Greasy strands, a lone acid: an antibody against a CENP-V/GFA domain protein

The target is a bacterial CENP-V/GFA domain-containing protein, and the site chosen on it poses a mixed chemical problem. Much of the surface is apolar, built from leucine, phenylalanine, isoleucine and methionine side chains on strands. Around these run loops rich in proline, glycine and serine, with one glutamate among them. A binder has to cover the greasy part without wasting the few polar partners on offer.

Every structure here is modelled and every verdict on binding comes from a computed score of the interface, so nothing has been measured. Each trial edits the parent sequence, meaning the best design so far. Edits are carried forward only when the prediction improves.

Target sequence: MESARLTGRCLCGAVHYGSPGPVLFSIVCHCRDCQRASGSGGVPVLGVPKPSFICQGPVKQSRIIGGSGLPAVRNFCGDCGSLLFGTPESAPEMVTIYVGSLDDPALFSPTAVLFVGQRPPWAKLATPLTEHETLPEH
Starting antibody, heavy and light variable domains: VH: EVQLVESGGGLVQPGGSLRLSCAASGFTYNSDYTHWVRQAPGKGLEWVAATDGNSGSTTYADSVKGRFTISADTSKNTAYLQMNSLRAEDTAVYYCARPLLVMLDVMAYWGQGTLVTVSS VL: DIQMTQSPSSLSASVGDRVTITCRASQSIDYKLAWYQQKPGKAPKLLIYSAIVLRSGVPSRFSGSRSGTDFTLTISSLQPEDFATYYCQQYLDGYTFGQGTKVEIK

Computed backbone of the complex, before any changes:
């Protein structure tokens, strides 16, 4: 019987996590910090409550002051380096799952795109932006 | 410690102008999202305007569009609300507020408020 | 525009009472709802965000729930410092506050 469908793991399998949800937000972040930290043109993330989030394995943390001026805490596998989830210090009640670490990434359904002005031209979503125009441009 | 301090309130005649300031400390301002919320005496909260410090975009409540302009000066860690063509119904305590995170755009940090009175 | 209908407009309660305040959104807002507490002469204080997430430092007697477009703030056992006005606010599209609920001592 499956009550929660948000499970994930690192590339090597040493770290795994789970959450029953609910998904509180779903976004794609194109800020330069997210690009550099992921090695991608933008990072799909979703938010879940922390109290019901469970994680096992050799997790390491990186803490960097982000572009917003707030600390960004990124959790990755200490064995293989896979980026897994964020634990924002300004909202310690929240976990932000990096969607690429989900066992079923098709569960991701974004509702917003952030930092569109920093997005590389090649990183546009396959889904038409008119469905997710939630943030005004400059 | 994050702190927001509003200033610039006062008494003004109808049709007049005021500029409110929201001074922030405890973090870098150039990435901030700032809201203005007002509360008329004895009344509820009314959102007025917001600016996205990252994109520079602005949004306004219908009641103030065309009369109010929100802006920021990152060198001073300060956001502004320029209020023109003021009316009696603009009388309120004006608060500035900031979110927890850009994707959690709730009003987590608030200033103490500054009173604007529009009266003949 | 998304309208927020908050009820009741006021209530009287005693210390120790369970208090329930509701907001209804005119359309789906997902989990994009916040609850604030405001005492006279003070700025509002964020209690709950994402409809159900209790902000760090807020007492556990406060809780939020969602059922479709209906949202509830519950105070499980009212304390003297909880006599205040409470506001809901949607943040999906624009930022709309409910009308407020004043919780007064009986």
């Amino acid at each position: 019987m499956e009550s929660a469908r948000l499970t994930g793991r690192c590339l090597c399998g040493a770290v795994h996590y789970g959450s029953p949800g609910p998904v509180l937000f779903s976004i794609v972040c194109h800020c330069r910090d997210c690009q550099r930290a992921s090695g991608s043109g933008g990072v799909p993330v979703l938010g879940v409550p922390k109290p019901s989030f469970i994680c096992q394995g050799p997790v390491k943390q990186s803490r960097i002051i982000g572009g917003s001026g707030l600390p960004a805490v990124r959790n990755f596998c200490g064995d293989c380096g896979s980026l897994l989830f964020g634990t924002p210090e300004s909202a310690p009640e929240m976990v932000t799952i990096y969607v690429g670490s989900l066992d079923d990434p098709a569960l991701f359904s974004p509702t917003a795109v952030l930092f569109v002005g920093q997005r590389p031209p090649w990183a546009k979503l396959a889904t038409p932006l008119t469905e997710h125009e939630t943030l005004p441009e400059h | 410690e994050v702190q927001l301090v509003e200033s610039g309130g006062g008494l003004v005649q109808p049709g007049g102008s005021l500029r409110l300031s929201c001074a922030a400390s405890g973090f870098t301002y150039n990435s901030d999202y700032t809201h203005w919320v007002r509360q008329a005496p004895g009344k509820g909260l009314e959102w007025v305007a917001a600016t996205d410090g990252n994109s520079g975009s602005t949004t306004y409540a219908d009641s103030v569009k065309g009369r109010f302009t929100i802006s920021a000066d990152t060198s001073k860690n300060t956001a502004y609300l320029q209020m023109n063509s003021l009316r009696a119904e603009d009388t309120a305590v004006y608060y500035c507020a900031r979110p927890l995170l850009v994707m959690l755009d709730v009003m987590a940090y608030w200033g103490q408020g500054t009173l604007v009175t529009v009266s003949s | 525009d998304i309208q927020m209908t908050q009820s009741p407009s006021s209530l009287s309660a005693s210390v120790g009472d369970r208090v329930t305040i509701t907001c209804r959104a005119s359309q789906s807002i997902d989990y994009k709802l916040a609850w604030y507490q405001q005492k006279p002469g003070k700025a509002p204080k964020l209690l709950i965000y994402s409809a159900i997430v209790l902000r760090s430092g807020v007492p556990s007697r406060f809780s939020g729930s969602r059922s479709g477009t209906d949202f509830t703030l519950t105070i499980s056992s009212l304390q003297p410092e909880d006599f205040a006005t409470y506001y809901c606010q949607q943040y999906l599209d624009g930022y709309t506050f409910g009308q407020g609920t004043k919780v007064e001592i009986k």

Residues are numbered sequentially along each chain. In the starting model, heavy CDR-H3 supplies a run of apolar side chains, L100 to L104, while the light chain covers target P22, L24 and the stretch from P92 to M94.

Trial 1. Will the target be bound less tightly after heavy S55D and heavy L104N? S55, in CDR-H2, only grazes target P136 and E137. L104, in CDR-H3, packs against target F25 and M94.

Prediction: Yes, far less tightly. The model finds no pose it trusts, so new contacts can't be read. One plausible reason is that N104 sets a polar group where leucine met apolar side chains. The parent sequence stays as it was.

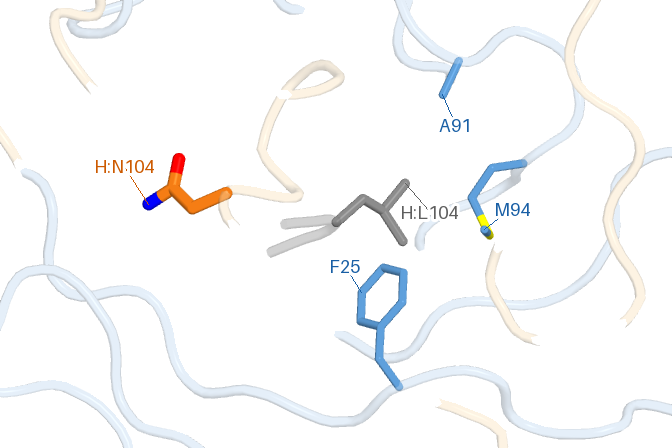
Heavy L104N laid onto the earlier pose, with the old side chain gray, the new one orange and target F25, A91 and M94 blue. Here and below, any dashes link polar atoms that lie close in one sampled model; the discussion ignores those that don't recur across predictions.

Trial 2. Is the variant with heavy G53Y and light S50L a poorer binder of the target than the parent sequence? G53, in CDR-H2, has no steady target contact. S50, in CDR-L2, packs on target L24.

Prediction: No, it is a better binder. L50 keeps L24 and adds target F25 and M94, while heavy M103 picks up I27. Y53 still finds no lasting partner. The larger apolar side chain at light 50 probably suits this greasy patch, though the edits were not separated. Both join the parent sequence.

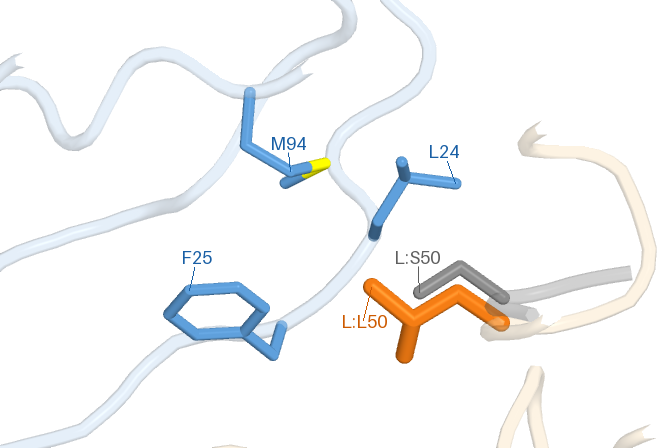
Light S50L beside target L24, F25 and M94.

Trial 3. Say we engineered heavy Y33S and heavy L100N into the binder. Gain, loss, or no real change in binding? Y33, in CDR-H1, packs on target L135. L100 packs on target S90 and A91, and its backbone hydrogen-bonds to S90.

Prediction: Loss, and a large one. S33 has no steady contact. The N100 side chain hydrogen-bonds to the backbone of S90, but the packing and the old backbone bond are gone, and the whole pose shifts. Swapping an apolar side chain for a polar one at heavy 100 may be part of the cost. Neither edit is kept.

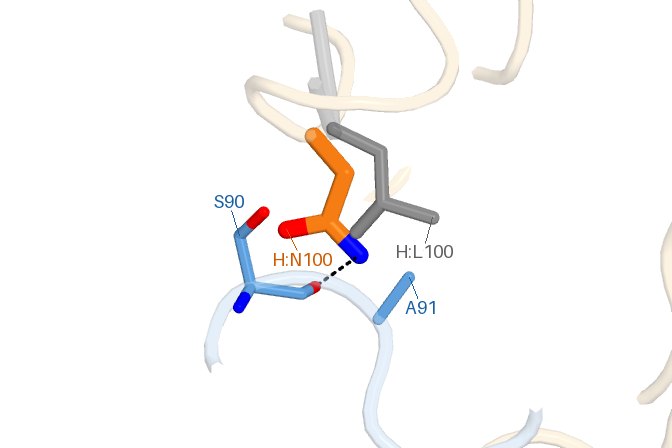
Heavy L100N beside target S90 and A91.

Trial 4. When comparing with the parent sequence, could you kindly tell me if the version with heavy Y33P and heavy L101I has improved binding to the target? Y33 packs on target L135, and L101, in CDR-H3, on target P88.

Prediction: No, binding is on a par. P33 touches nothing steadily, while I101 still packs on P88. Heavy Y53 gains F115 and heavy M103 gains V45, but light V53 loses M94. Isoleucine is as apolar as leucine and similar in size, which may explain the quiet result. The parent sequence is unchanged.

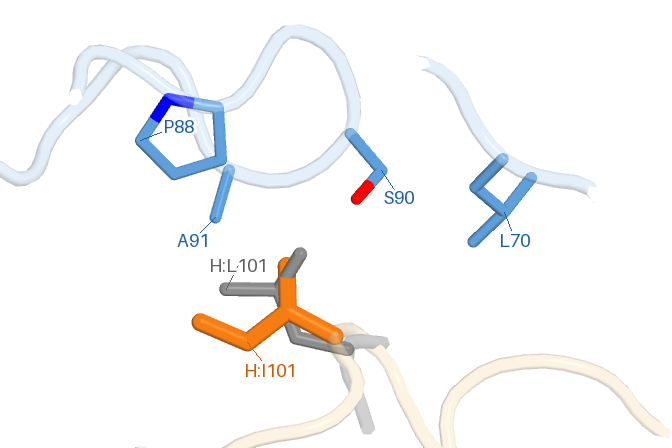
Heavy L101I beside target L70, P88, S90 and A91.

Trial 5. Describe the binding consequence of the variant with heavy V102F and light L92R. V102, in CDR-H3, packs on target F115 and L135. L92, in CDR-L3, has no steady target contact.

Prediction: Decline, and a steep one. No trustworthy pose emerges, so the contacts can't say why. Phenylalanine is much bulkier than valine and may not fit at heavy 102, but the new charge at light 92 could matter too. Both edits are dropped.

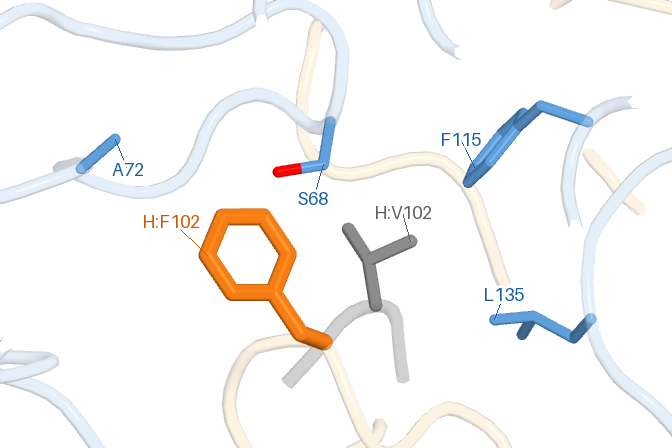
Heavy V102F laid onto the earlier pose, with target S68, A72, F115 and L135.

Trial 6. Would the variant with light D30R and light V53E bind the target less well than the parent sequence? D30, in CDR-L1, makes no steady contact. V53, in CDR-L2, packs on target E93 and M94.

Prediction: Yes, far less well. Again the model settles on no dependable pose. E53 would bring a negative charge to a spot beside target E93, itself negative, and that repulsion is a likely contributor. The parent sequence stands.

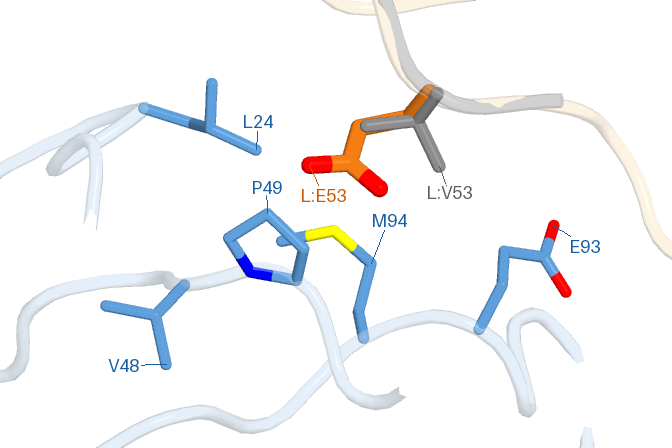
Light V53E laid onto the earlier pose, with target L24, V48, P49, E93 and M94.

Trial 7. Will the target be bound less tightly after heavy V102Y and light D93Y? V102 packs on target F115 and L135, while D93, in CDR-L3, has no steady partner.

Prediction: Yes, far less tightly. Y102 now packs on F25, I27, C29 and L114, and heavy Y109 hydrogen-bonds to the backbone of S90. But the pose shifts: heavy L100 loses its backbone bond to S90, M103 loses I27 and L104 loses F25. Y93 still touches nothing steadily. Tyrosine's extra bulk at heavy 102 may displace its neighbors. Neither edit is carried forward.

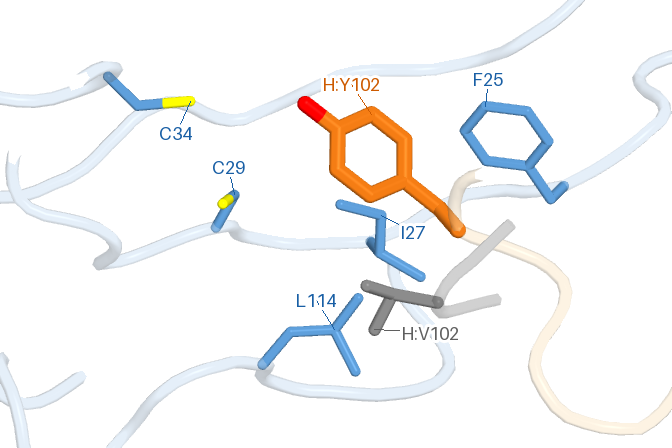
Heavy V102Y in the new pose, with the old binder laid over it and target F25, I27, C29, C34 and L114 shown.

Trial 8. Is the variant with heavy L101F and light K32F a poorer binder of the target than the parent sequence? L101 packs on target P88. K32, in CDR-L1, has no steady target contact.

Prediction: No, it is a better binder. F101 keeps P88 and reaches A91 and T96, and F32 packs on F25. Heavy M103 trades F25 for V45. Both edits add broad aromatic surface against a largely apolar site, which probably helps, though their shares can't be told apart. Both join the parent sequence.

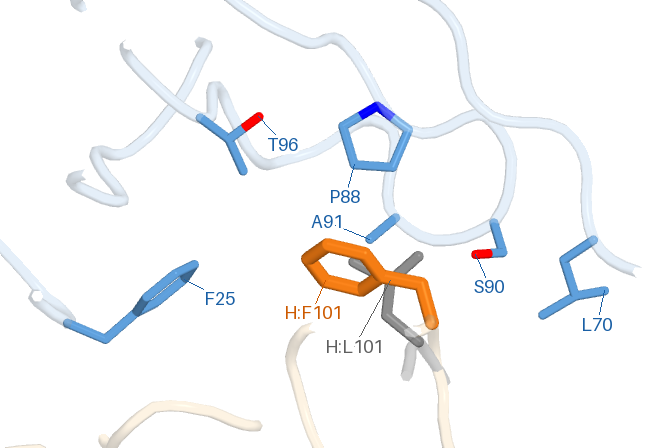
Heavy L101F beside target F25, L70, P88, S90, A91 and T96.

Trial 9. Say we engineered heavy T28P and light Y49F into the binder. Gain, loss, or no real change in binding? T28, in CDR-H1, brushes target S68 and G69. Y49, a framework residue, hydrogen-bonds to target E93 and packs on E93 and M94.

Prediction: Loss, a plain one. P28 packs on I65 and P71, and heavy L100 gains packing on S90. F49 keeps its packing but not the hydrogen bond, and light S56 loses P92. Phenylalanine lacks tyrosine's hydroxyl, so E93 is left without that polar partner, a likely part of the cost. The parent sequence stays.

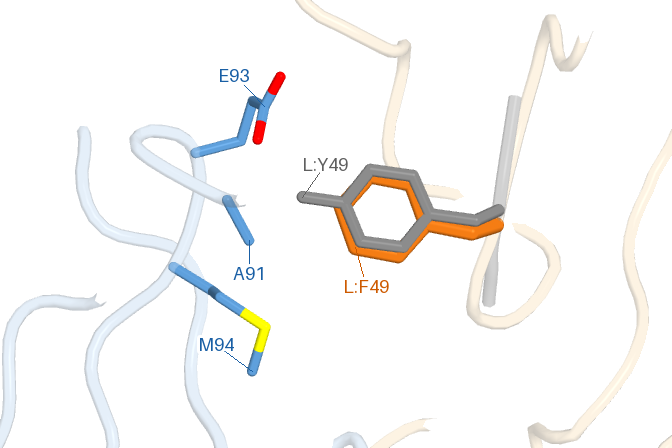
Light Y49F beside target A91, E93 and M94.

Trial 10. When comparing with the parent sequence, could you kindly tell me if the version with heavy L100S and heavy L104I has improved binding to the target? L100 packs on target A91, with its backbone hydrogen-bonded to S90. L104 now only skims F25.

Prediction: No, binding has declined, and by a lot. S100 keeps the backbone bond, adds a side-chain hydrogen bond to the backbone of S90 and packs there, but no longer on A91. I104 packs on F25, and heavy Y29 on S68. The lost apolar surface at heavy 100 may outweigh the added hydrogen bond. Both edits are set aside.

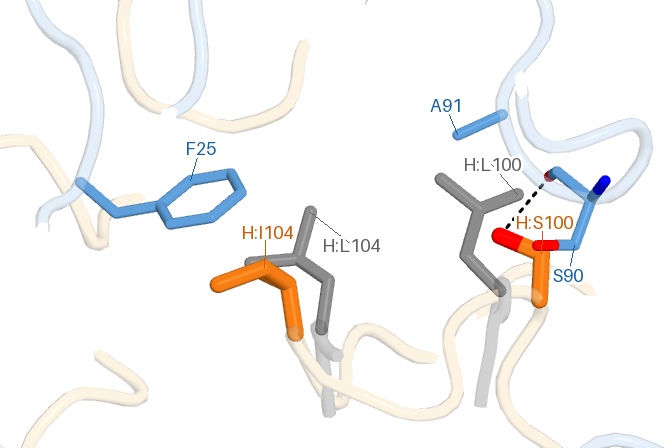
Heavy L100S and L104I beside target F25, S90 and A91.

Trial 11. Describe the binding consequence of the variant with heavy T28Y and light F32M. T28 brushes target S68 and G69, and F32 packs on target F25.

Prediction: None. Y28 packs on G69 and forms a backbone-to-backbone hydrogen bond with it, while M32 only skims F25. A gain on one chain may be offsetting a loss on the other. With no improvement, the parent sequence is kept.

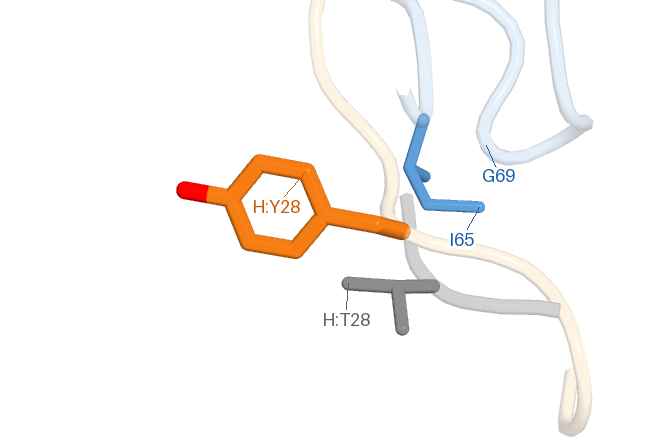
Heavy T28Y beside target I65 and G69.

Trial 12. Would the variant with heavy L100F and heavy V102L bind the target less well than the parent sequence? L100 packs on target A91 and holds S90 through its backbone, and V102 packs on target F115.

Prediction: Yes, far less well. Yet F100 keeps the backbone bond and packs on S90 and A91, L102 stays on F115, and heavy M103 gains F25 and L114. These contacts don't explain the drop. Both new side chains are larger, so crowding is possible but unproven. The parent sequence holds.

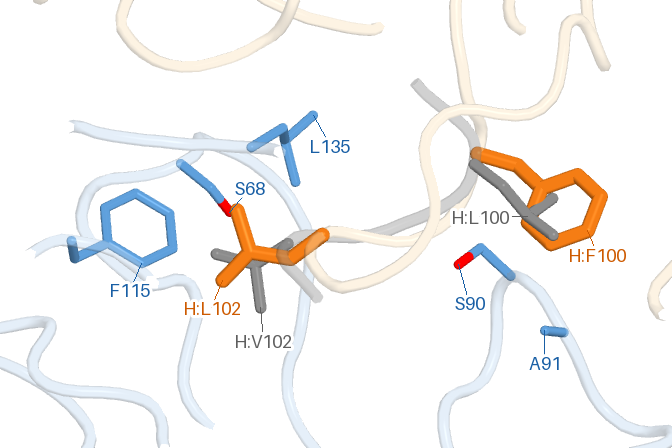
Heavy L100F and V102L beside target S68, S90, A91, F115 and L135.

Trial 13. Will the target be bound less tightly after heavy F27M and heavy L100I? F27, in CDR-H1, packs on target L70. L100 packs on A91, with its backbone bonded to S90.

Prediction: No, equally tightly. M27 packs on G69 and L70, and I100 repeats every contact of L100. Both replacements remain apolar, which probably explains the tie. Neither is adopted.

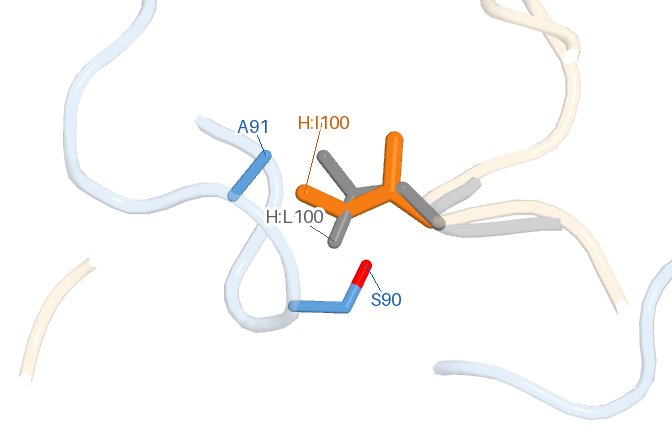
Heavy L100I beside target S90 and A91.

Trial 14. Is the variant with light Y31E and light F32S a poorer binder of the target than the parent sequence? Y31, in CDR-L1, packs on target P22 and L24, and F32 on target F25.

Prediction: Yes, a much poorer binder. Neither E31 nor S32 has a steady contact. Heavy F101 and L104 gain M94, while light L50 and V53 lose it. Two aromatic side chains have given way to a charged one and a small polar one, poor matches for apolar neighbors. Both edits are discarded.

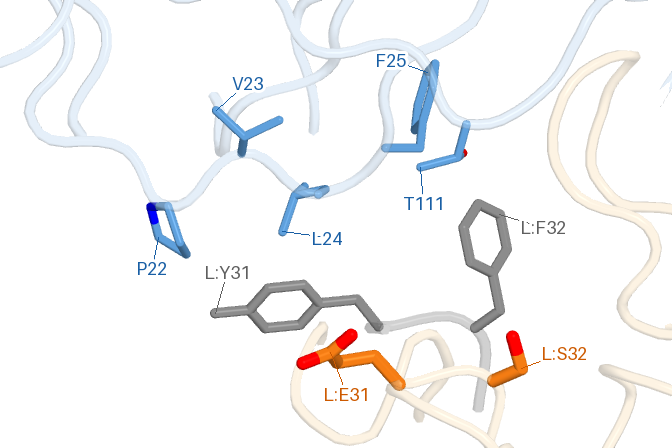
Light Y31E and F32S beside target P22, V23, L24, F25 and T111.

Trial 15. Say we engineered heavy L100F and light I52G into the binder. Gain, loss, or no real change in binding? L100 packs on target A91 and bonds to S90 through its backbone. I52, in CDR-L2, packs on target L24.

Prediction: Loss, again large. F100 keeps the backbone bond and packs on S90 and A91, but G52 touches nothing steadily. The pose shifts: heavy F101 loses A91 and T96, and light Y31 loses P22, while heavy L104 gains M94 and light V53 gains L24. Glycine has no side chain to cover L24, a likely part of the loss. The parent sequence is unchanged.

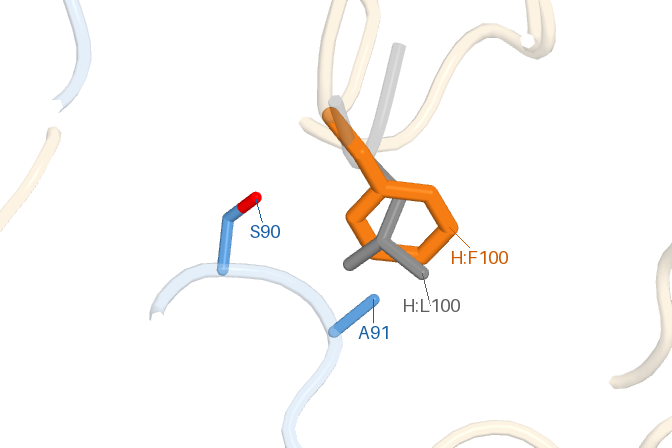
Heavy L100F beside target S90 and A91.

The best design overall is therefore the one from trial 8, carrying heavy G53Y and L101F with light S50L and K32F. It is predicted to bind far better than the starting antibody, through a confidently modelled interface.

Final antibody, heavy and light variable domains: VH: EVQLVESGGGLVQPGGSLRLSCAASGFTYNSDYTHWVRQAPGKGLEWVAATDYNSGSTTYADSVKGRFTISADTSKNTAYLQMNSLRAEDTAVYYCARPLFVMLDVMAYWGQGTLVTVSS VL: DIQMTQSPSSLSASVGDRVTITCRASQSIDYFLAWYQQKPGKAPKLLIYLAIVLRSGVPSRFSGSRSGTDFTLTISSLQPEDFATYYCQQYLDGYTFGQGTKVEIK

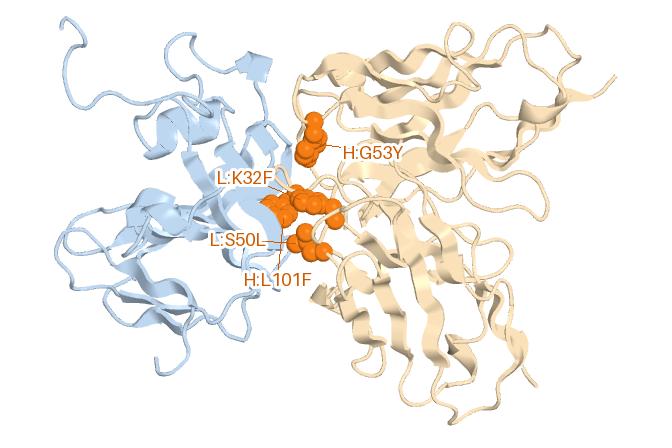
The whole final complex, target pale blue and binder pale orange, with the side chains that differ from the start as orange spheres.

What does this target want from a binder? The predictions favor apolar side chains across most of the interface. At heavy 100, leucine or isoleucine looks suitable; asparagine, serine and phenylalanine all appeared in pairs that fell sharply. Heavy 101 accepts isoleucine, and phenylalanine there belongs to an improved pair. Heavy 102 seems best left as valine, since leucine, phenylalanine and tyrosine each came with a large loss. Heavy M103, never edited, covers target I27, C29 and V45.

On the light chain, the predictions favor tyrosine at 31, an aromatic or perhaps methionine at 32, leucine at 50 and isoleucine at 52, together covering target P22, L24, F25 and M94. Y49 is the useful polar exception, packing on E93 while hydrogen-bonding to it. Near that glutamate, avoid adding acid, as V53E suggests. Avoid, too, trading apolar contacts for small or polar side chains. Because edits came in pairs, each of these lessons is a lead to test singly.